Scientist: The target is tryptophanase from Mycobacterium, possibly just one domain of it: MSTSDEVTFAWALTTEAHELFTPRERAWICITLGAGDSTRVVEHLLNAIAKHELTLTDDLVDSAFDWFVGFMGTDKEPRLRALVKSLRSPPLTPPQTSADWLPRAQRVVRRVPRTR
The starting antibody Fv, VH then VL, with residues counted along each chain: VH: DVQLQESGPSLVKPSQTLSLTCSVTGDSSRSGSRSWIRKFPGNRLEYMGFVNYDGNANYNPSLKSRISITRDTSKNQYYLDLNSVTTEDTATYYCANRNGKYWGQGTLVTVSA VL: DIVLTQSPATLSVTPGNSVSLSCRASQSINYYIHWYQQKSHESPRLLIKYVDFLESGIPSRFSGSGSGTDFTLSINSVETEDFGMYFCQQRDRPLSTFGGGTKLEIK

Folding the sequences together gives this model.
Amino acid sequence: MSTSDEVTFAWALTTEAHELFTPRERAWICITLGAGDSTRVVEHLLNAIAKHELTLTDDLVDSAFDWFVGFMGTDKEPRLRALVKSLRSPPLTPPQTSADWLPRAQRVVRRVPRTR
Amino acid sequence: DVQLQESGPSLVKPSQTLSLTCSVTGDSSRSGSRSWIRKFPGNRLEYMGFVNYDGNANYNPSLKSRISITRDTSKNQYYLDLNSVTTEDTATYYCANRNGKYWGQGTLVTVSA
Amino acid sequence: DIVLTQSPATLSVTPGNSVSLSCRASQSINYYIHWYQQKSHESPRLLIKYVDFLESGIPSRFSGSGSGTDFTLSINSVETEDFGMYFCQQRDRPLSTFGGGTKLEIK
Repeated sequence: MSTSDEVTFAWALTTEAHELFTPRERAWICITLGAGDSTRVVEHLLNAIAKHELTLTDDLVDSAFDWFVGFMGTDKEPRLRALVKSLRSPPLTPPQTSADWLPRAQRVVRRVPRTR
Repeated sequence: DVQLQESGPSLVKPSQTLSLTCSVTGDSSRSGSRSWIRKFPGNRLEYMGFVNYDGNANYNPSLKSRISITRDTSKNQYYLDLNSVTTEDTATYYCANRNGKYWGQGTLVTVSA
Repeated sequence: DIVLTQSPATLSVTPGNSVSLSCRASQSINYYIHWYQQKSHESPRLLIKYVDFLESGIPSRFSGSGSGTDFTLSINSVETEDFGMYFCQQRDRPLSTFGGGTKLEIK
């Protein structure tokens, strides 16, 4: 179920983090998603978001935890656990650049992919 | 800070419709799914249903013939209507984000003749 | 419909002792279990999400474990502020359900 959900999540993160990336990096995101490696794109986006301390909506943070569930019990768990725990959401202020990416994040159904 | 507040009558007569409003402040994103939960006397929680951003809702099957959950995104409000109430519907009603992070204070609704 | 069965219904404890609260699901819910505390006259408060992620602001004496159908909330060295009701919730299905609750009370 969830490669399409993971792609939807990746696009929601890309919209949120748009200003962090050069046109070349955005092209890499598009190409890598098109090649079906959505897991690698999501991890890249979350690392960039965490590094720059960009706040996410509560719904996107919850989606990141749902994404992480697929890695519990794998060798990636310790690294990805630390990553999703580092994510921040604003208590008072909405994201300044995109008010309407929300239906995709809210419609993201539980992710299934257990990548190894 | 995100705040949710329930409002509506505290006393409703049997066979009437229970109507509650949840007002949300501090969250202008309007993105989250919004839920109604109730707590019966005896501390049992029942998840009643939720409404997403686009107005589509999901209801507890035990309530499906009587319940409506709707939202007005421009007012950042959402609503519970429960038809044909009985004394069995006496409970404290909560609005909450679907992820369980933010809850209103709750409102006690008593159904009594 | 997924039924969550919490046990015990009531747990009496002297402050300083540790306790474990059980939640069992009628079907596998993978890791989609969440735990709430509700004190008298308060709203439910999210403690733990996705089995073992402590919500911000929750004391580290709370922890969670389990997978599939059997889940545990543990409180190490119970404090007087911890008494109240505890509920588990599944969010593996679009429509969530709650357990029946465990009352934690002073012995």
All the structures here are computed, and so is every verdict on whether a swap strengthens, weakens or preserves binding; nothing is measured. First mutant: VH S33P + VH Y102L + VL Y50H. Is it tolerated without loss of affinity?

Colleague: No, the predicted loss is large, so the starting design stays the working design. VH Y102, in CDR-H3, hydrogen-bonds to target D58 and packs against it. VL Y50, in CDR-L2, hydrogen-bonds to target D62 and covers F65 and V69. VH S33 has no steady contact. The mutant's own pose is too uncertain to read. Perhaps histidine, smaller and more polar than tyrosine, covers F65 and V69 poorly, but three swaps came together and none can be singled out.

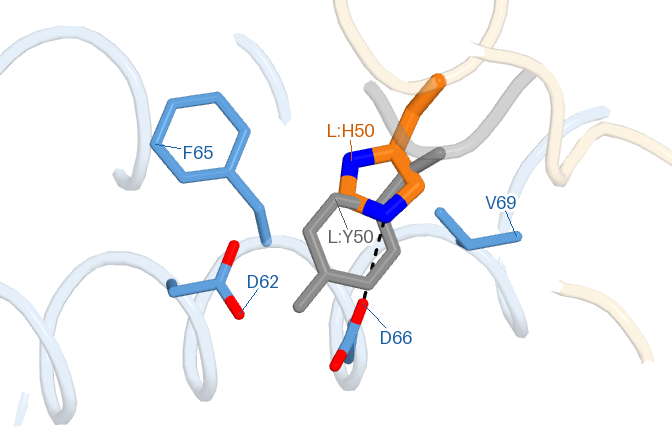
VL Y50H near target residues D62, F65, D66 and V69, with the old side chain in gray, the new one in orange and the target in blue. Each close-up shows one of several predicted models, with close polar atoms joined by dashes; the text goes by what most predictions agree on, which may be fewer bonds.

Scientist: Next, VH S31F + VH G32K + VL Y31I + VL F53I. Stronger than the working design, or weaker?

Colleague: Much weaker, by prediction, so it is dropped. In the working design, VL F53 of CDR-L2 sits among target F65, F68, R81, V84 and K85. VL Y31 packs on V69 and M72, and the backbone of VH G32 hydrogen-bonds to D59. The model can't place the mutant's contacts reliably. Isoleucine has no aromatic ring to offer that greasy patch, which may be part of the trouble.

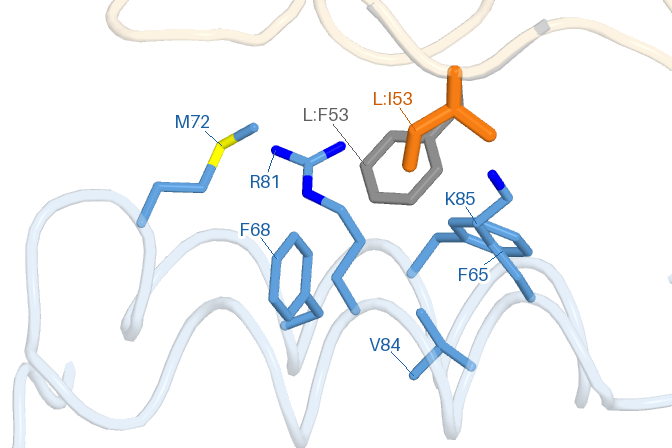
VL F53I, laid onto the earlier design's pose, near target residues F65, F68, M72, R81, V84 and K85.

Scientist: VL D52E + VL F53V + VL R91H. Does that improve or worsen binding?

Colleague: It worsens it badly, according to the predictions, and the working design stands. Two of these residues carry charge pairs: VL D52 in CDR-L2 with target R81, and VL R91 in CDR-L3 with target D62. F53 fills the same patch as before. No dependable pose comes back for the mutant. Valine is much smaller than phenylalanine and probably fills less of that patch, though the other two swaps may matter as much.

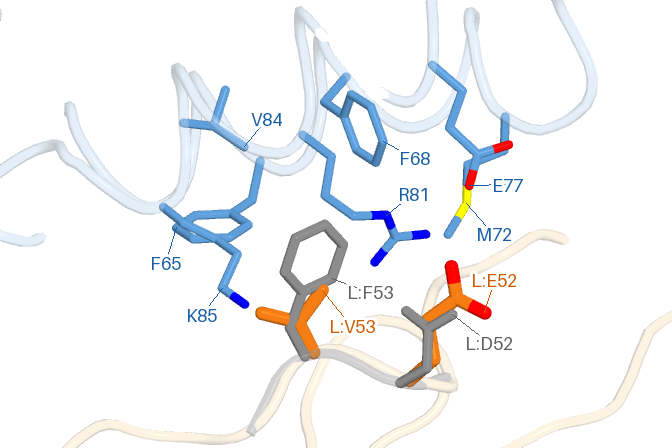
VL F53V and VL D52E, laid onto the earlier design's pose, near target residues including F65, F68, R81, V84 and K85.

Scientist: VH D54H + VL Y32E + VL K49V + VL Y50H. Will the target be bound less tightly?

Colleague: Yes, far less tightly, the model expects; it isn't kept. VL Y32, in CDR-L1, hydrogen-bonds to target D66 and packs on D66 and V69. VL K49, a framework residue, packs on F65, and Y50 does the work already described. VH D54 touches nothing steadily. The new contacts can't be trusted, but glutamate would likely put a negative charge near D66, which is negative too.

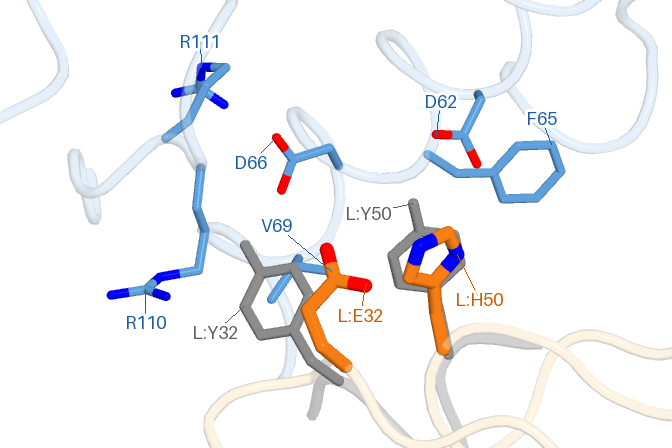
VL Y50H and VL Y32E, laid onto the earlier design's pose, near target residues including D62, F65, D66 and V69.

Scientist: Give me a call on VH S33D + VL Y31D + VL D52N: keep, cut or indifferent?

Colleague: Cut; binding is predicted to fall sharply. This time the pose is readable, though shifted. VL D31 loses the packing on target V69 and keeps only a faint touch on M72. VL N52 still hydrogen-bonds to R81, but the salt bridge is gone. VH 33 makes no steady contact before or after. A neutral asparagine can't pair charges with R81, which may account for some of the loss.

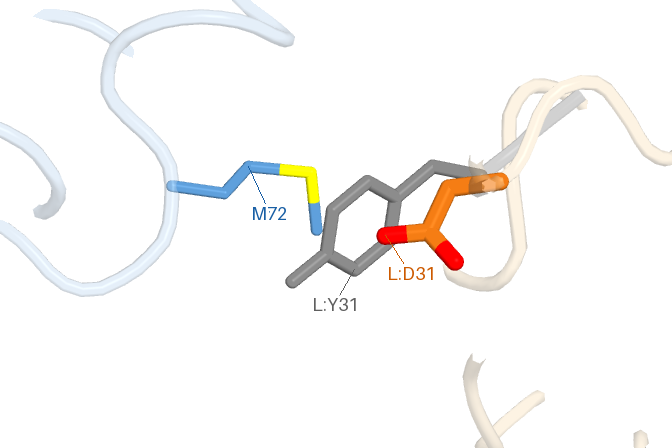
VL Y31D, with the old binder laid onto the new pose, near target residue M72.

Scientist: VH G26S + VH S33A + VL Y50W. Tolerated?

Colleague: No, a large loss of affinity is predicted, and the working design is unchanged. Neither VH position has a steady contact, so attention falls on VL Y50, with its hydrogen bond to target D62 and its packing on F65 and V69. Tryptophan keeps an aromatic ring but is bulkier, and may not fit there. That is a guess, since the mutant's pose is unreliable.

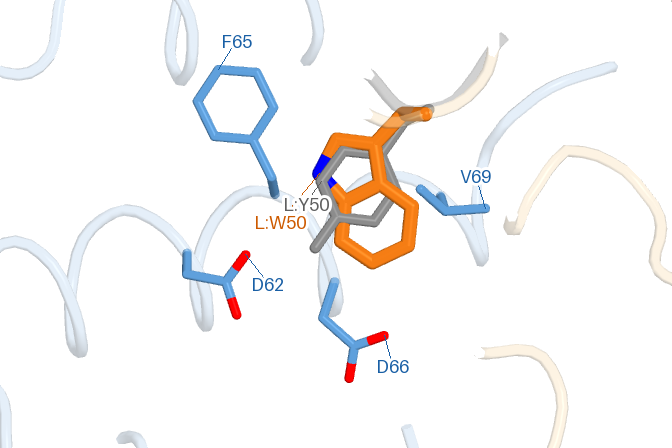
VL Y50W near target residues D62, F65, D66 and V69.

Scientist: Now CDR-H3: VH R98Y + VH N99S + VH K101R. Stronger or weaker?

Colleague: Stronger, by prediction, so this becomes the working design. VH S99 still packs on target D62 and adds a hydrogen bond to D58. Y98, where arginine had no steady contact, grazes D62. There are costs: R101 gives up lysine's salt bridge with D58 for light touches on D58, S89 and P90, and Y102 loses its hydrogen bond to D58. The pose shifts as well. Serine's small polar side chain seems to suit this acidic spot, but the contacts don't fully explain the gain.

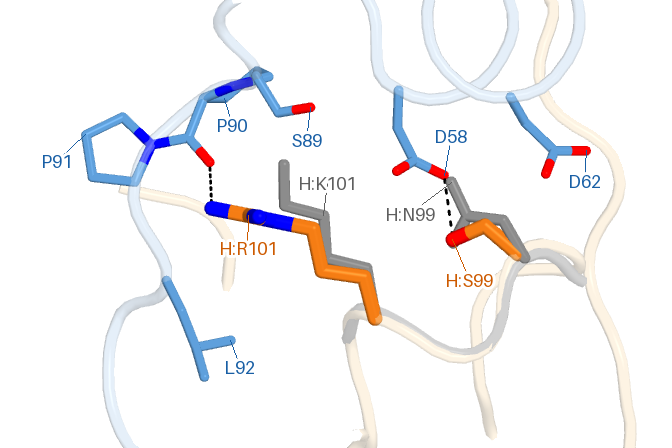
VH K101R and VH N99S, with the old binder laid onto the new pose, near target residues including D58, D62, S89, P90 and L92.

Scientist: On top of that, VH S99I + VL Y31Q + VL Y50S. Better or worse?

Colleague: Much worse, the predictions say, so it goes no further. At stake are the S99 contacts with target D58 and D62, VL Y31's packing on V69 and M72, and everything Y50 does. The model offers no clear replacement for any of them. Isoleucine can't hydrogen-bond through its side chain, a likely handicap beside two aspartates.

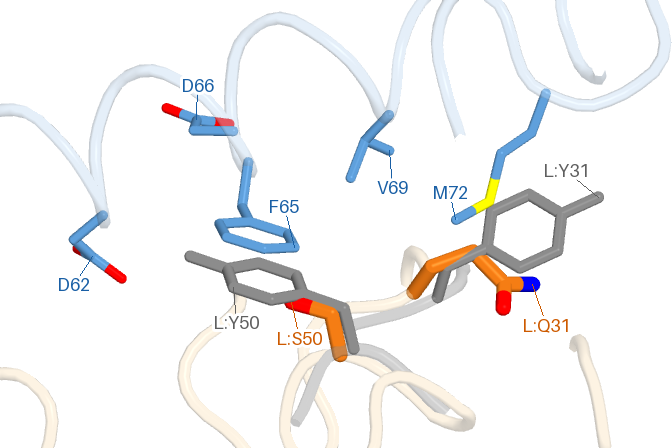
VL Y50S and VL Y31Q, laid onto the earlier design's pose, near target residues D62, F65, D66, V69 and M72.

Scientist: VH R30T + VH G32N + VL Y31G. Is the target held less tightly?

Colleague: No, more tightly, by prediction, and this is the new working design. In CDR-H1, the VH N32 side chain hydrogen-bonds to the backbone of target D58 and D59 and packs on D59, where glycine only grazed D59. Nearby, VH S33 gains a hydrogen bond to D59, and R101 now packs on L92. VL G31 keeps just a trace of contact with V69, and VH 30 has none either way. Asparagine brings a polar side chain that glycine lacks, which plausibly helps.

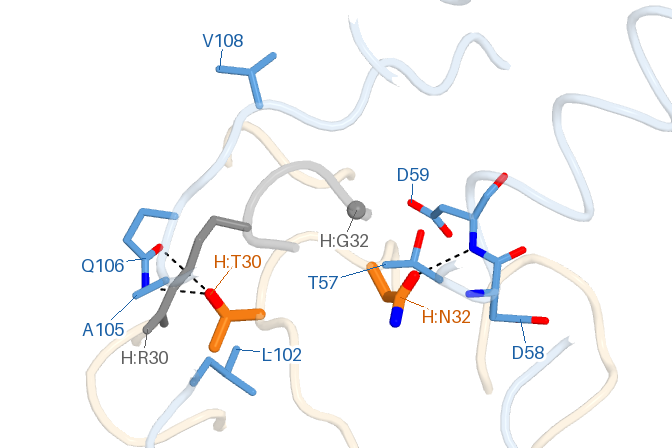
VH G32N and VH R30T near target residues including T57, D58, D59 and Q106.

Scientist: VH N97R + VL Y32W + VL P94Y: keep, cut or indifferent?

Colleague: Cut; a steep drop is predicted. VH N97, in CDR-H3, hydrogen-bonds to target D58 and packs on it, while R97 only brushes S63 and D66. VL W32 leaves D66 and V69 and packs on F65 and V84. VL Y94 adds a faint touch on M72. The binder now sits quite differently, perhaps because arginine is too large for asparagine's place.

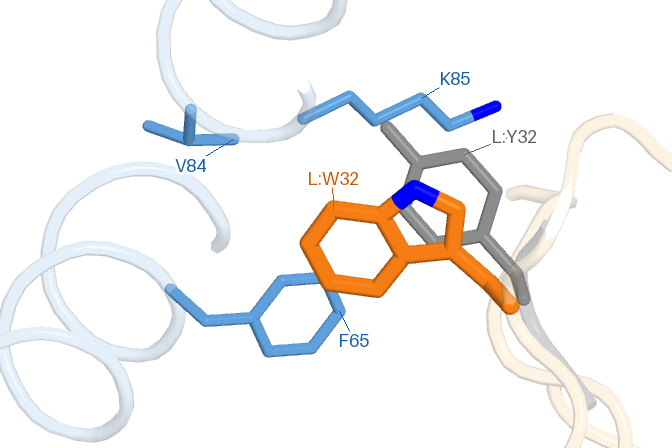
VL Y32W, with the old binder laid onto the new pose, near target residues F65, V84 and K85.

Scientist: VH S28T + VH S29R + VL Y50F. Tolerated?

Colleague: Yes, with predicted affinity about unchanged, so the working design stays. VL F50 loses its hydrogen bonds to target D62 but still packs on F65 and V69. VH R29 gains a salt bridge with E16 and packs on T57. VH D1 now packs on L92, and the backbones of VH V2 and target T93 hydrogen-bond. The new charge pair may be making up for the lost hydrogen bonds.

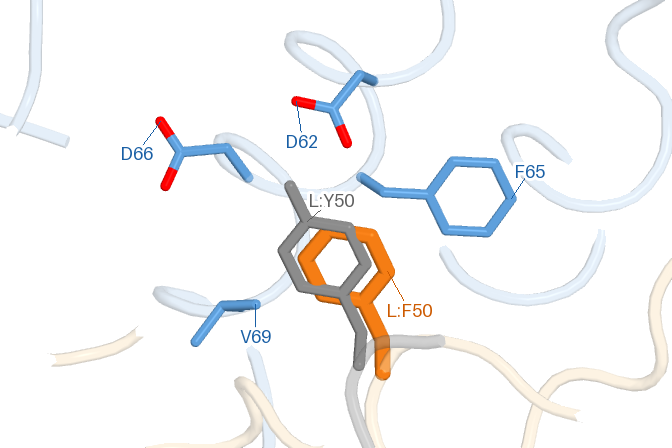
VL Y50F near target residues D62, F65, D66 and V69.

Scientist: VH S33T + VH F50A + VL D92G. Stronger or weaker?

Colleague: Neither; it is predicted to bind about equally, and it isn't carried forward. VH T33 keeps both hydrogen bonds to target D59, one from its backbone and one from its side chain. That makes sense, since threonine has a hydroxyl like serine's. VH 50 and VL 92 have no steady contact before or after.

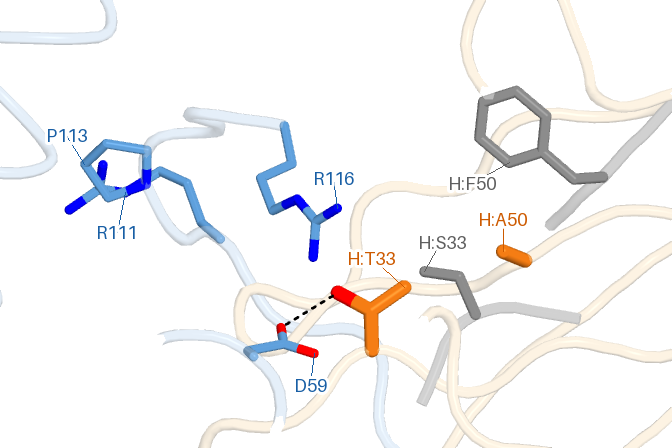
VH S33T and VH F50A near target residues D59, R111, P113 and R116.

Scientist: VH T30L + VH Y98D + VL Y50F. Improves or worsens?

Colleague: Worsens it severely, by prediction, and the working design holds. VL Y50F has already appeared in a neutral mutant, so it is unlikely to be the whole story. VH D98 sets a negative charge close to target D62, and that repulsion is a reasonable suspect. VH N32 also loses its hydrogen bonds to the backbone of D58 and D59. A new salt bridge from R101 to D58 doesn't make up for it.

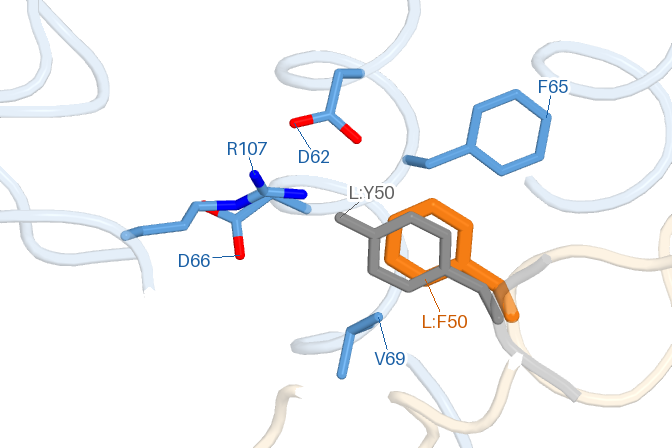
VL Y50F, with the old binder laid onto the new pose, near target residues D62, F65, D66, V69 and R107.

Scientist: VH S33A + VH Y98I + VL Y50R. Less tightly bound?

Colleague: Yes, much less tightly, the model predicts; it is set aside. VH S33 hydrogen-bonds to target D59, and alanine's side chain can't. VL Y50 loses its ring over F65 and V69. Arginine's positive charge might seem welcome near D62, yet it doesn't rescue the mutant, probably because it covers that greasy surface poorly. No pose is firm enough to check.

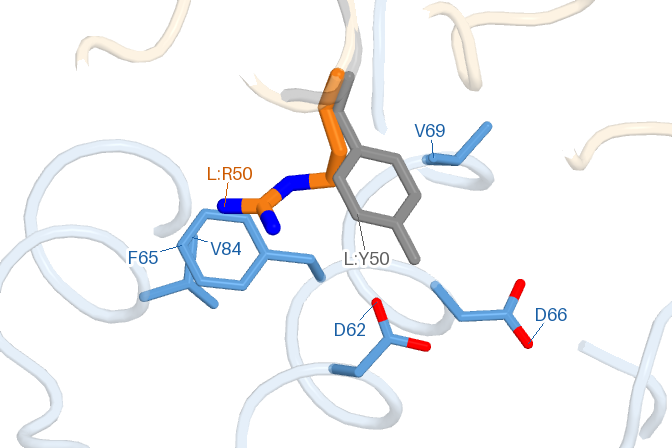
VL Y50R, laid onto the earlier design's pose, near target residues D62, F65, D66, V69 and V84.

Scientist: Your call on VL Y32K + VL I33L + VL L54S + VL L95I?

Colleague: Keep; binding is predicted to improve, and this becomes the working design. VL K32 gives up tyrosine's hydrogen bond to target D66 for a salt bridge with it, and still packs on D66 and V69. The other three positions have no steady contact before or after. Y50 now packs on D62 too, and F53 on K85. A positive charge facing D66 is the likeliest help, though the other swaps can't be ruled out.

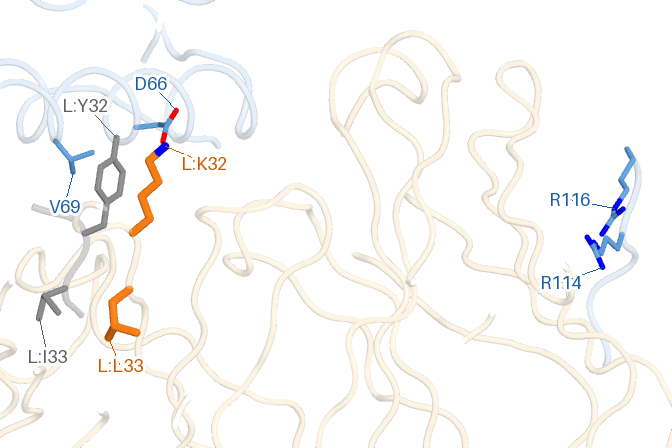
VL Y32K and VL I33L near target residues D66, V69, R114 and R116.

Scientist: And VH S31T + VH Y98G + VL R91Y. Tolerated?

Colleague: No, a large predicted loss, so the working design stays. VL Y91 has no steady contact, where R91 made a salt bridge with target D62. VH S31's packing on T57 shrinks to a light touch on D59, and G98 reaches nothing. R101 again picks up a salt bridge with D58, without rescuing the mutant. Losing the positive charge opposite D62 probably hurts.

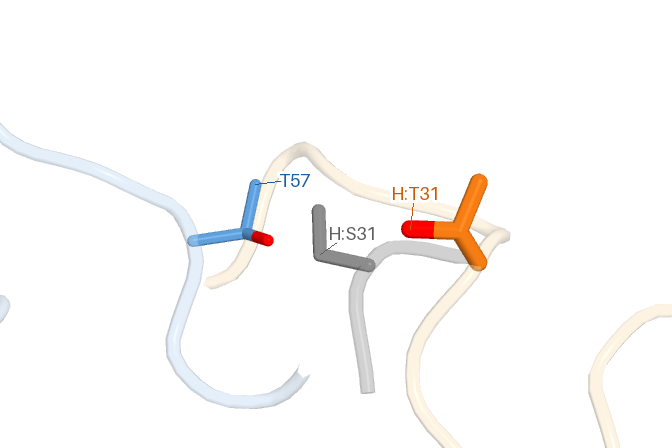
VH S31T near target residue T57.

Scientist: So which design comes out best?

Colleague: The one that gained VL K32, which also carries the earlier CDR-H3 swaps and the VH N32 set. It is predicted to bind far better than the starting design.
Best design, VH then VL: VH: DVQLQESGPSLVKPSQTLSLTCSVTGDSSTSNSRSWIRKFPGNRLEYMGFVNYDGNANYNPSLKSRISITRDTSKNQYYLDLNSVTTEDTATYYCANYSGRYWGQGTLVTVSA VL: DIVLTQSPATLSVTPGNSVSLSCRASQSINGKLHWYQQKSHESPRLLIKYVDFSESGIPSRFSGSGSGTDFTLSINSVETEDFGMYFCQQRDRPISTFGGGTKLEIK

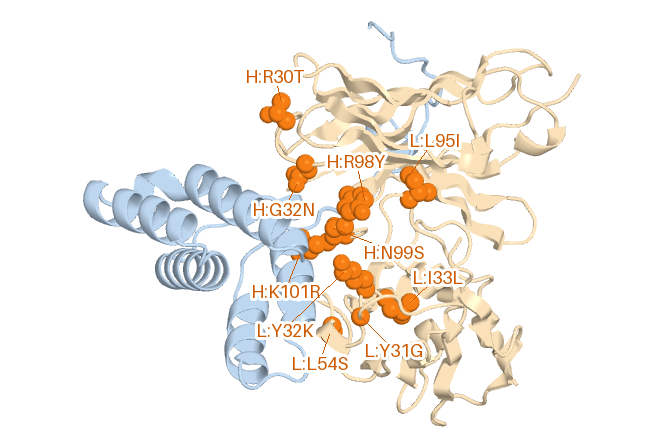
The whole final complex, with the target in pale blue, the binder in pale orange and the side chains that differ from the start as orange spheres.

Scientist: What does this target want from a binder, then?

Colleague: The predictions favor polar or positive side chains against its acidic stretch, D58, D59, D62 and D66, and aromatic ones over its greasy patch. On VL, K32 faces D66 and R91 faces D62, while D52 pairs with R81. Position 50 wants a flat ring of the right size: tyrosine, or phenylalanine at least in one neutral mutant. Histidine, tryptophan, serine and arginine all appear in much weaker ones. F53 should stay large and aromatic, since isoleucine and valine fare badly. VL Y31 looks dispensable, as glycine there is part of an improved mutant.

Scientist: And on VH?

Colleague: Small polar residues: N32, S33, N97 and S99, with threonine also acceptable at 33. Y98 barely touches the target, yet aspartate, isoleucine and glycine there all come with large losses. Avoid negative charge facing the aspartates, and greasy side chains where a hydrogen bond is needed. Hold all this with some doubt, because every mutant combined several swaps and none was tested alone.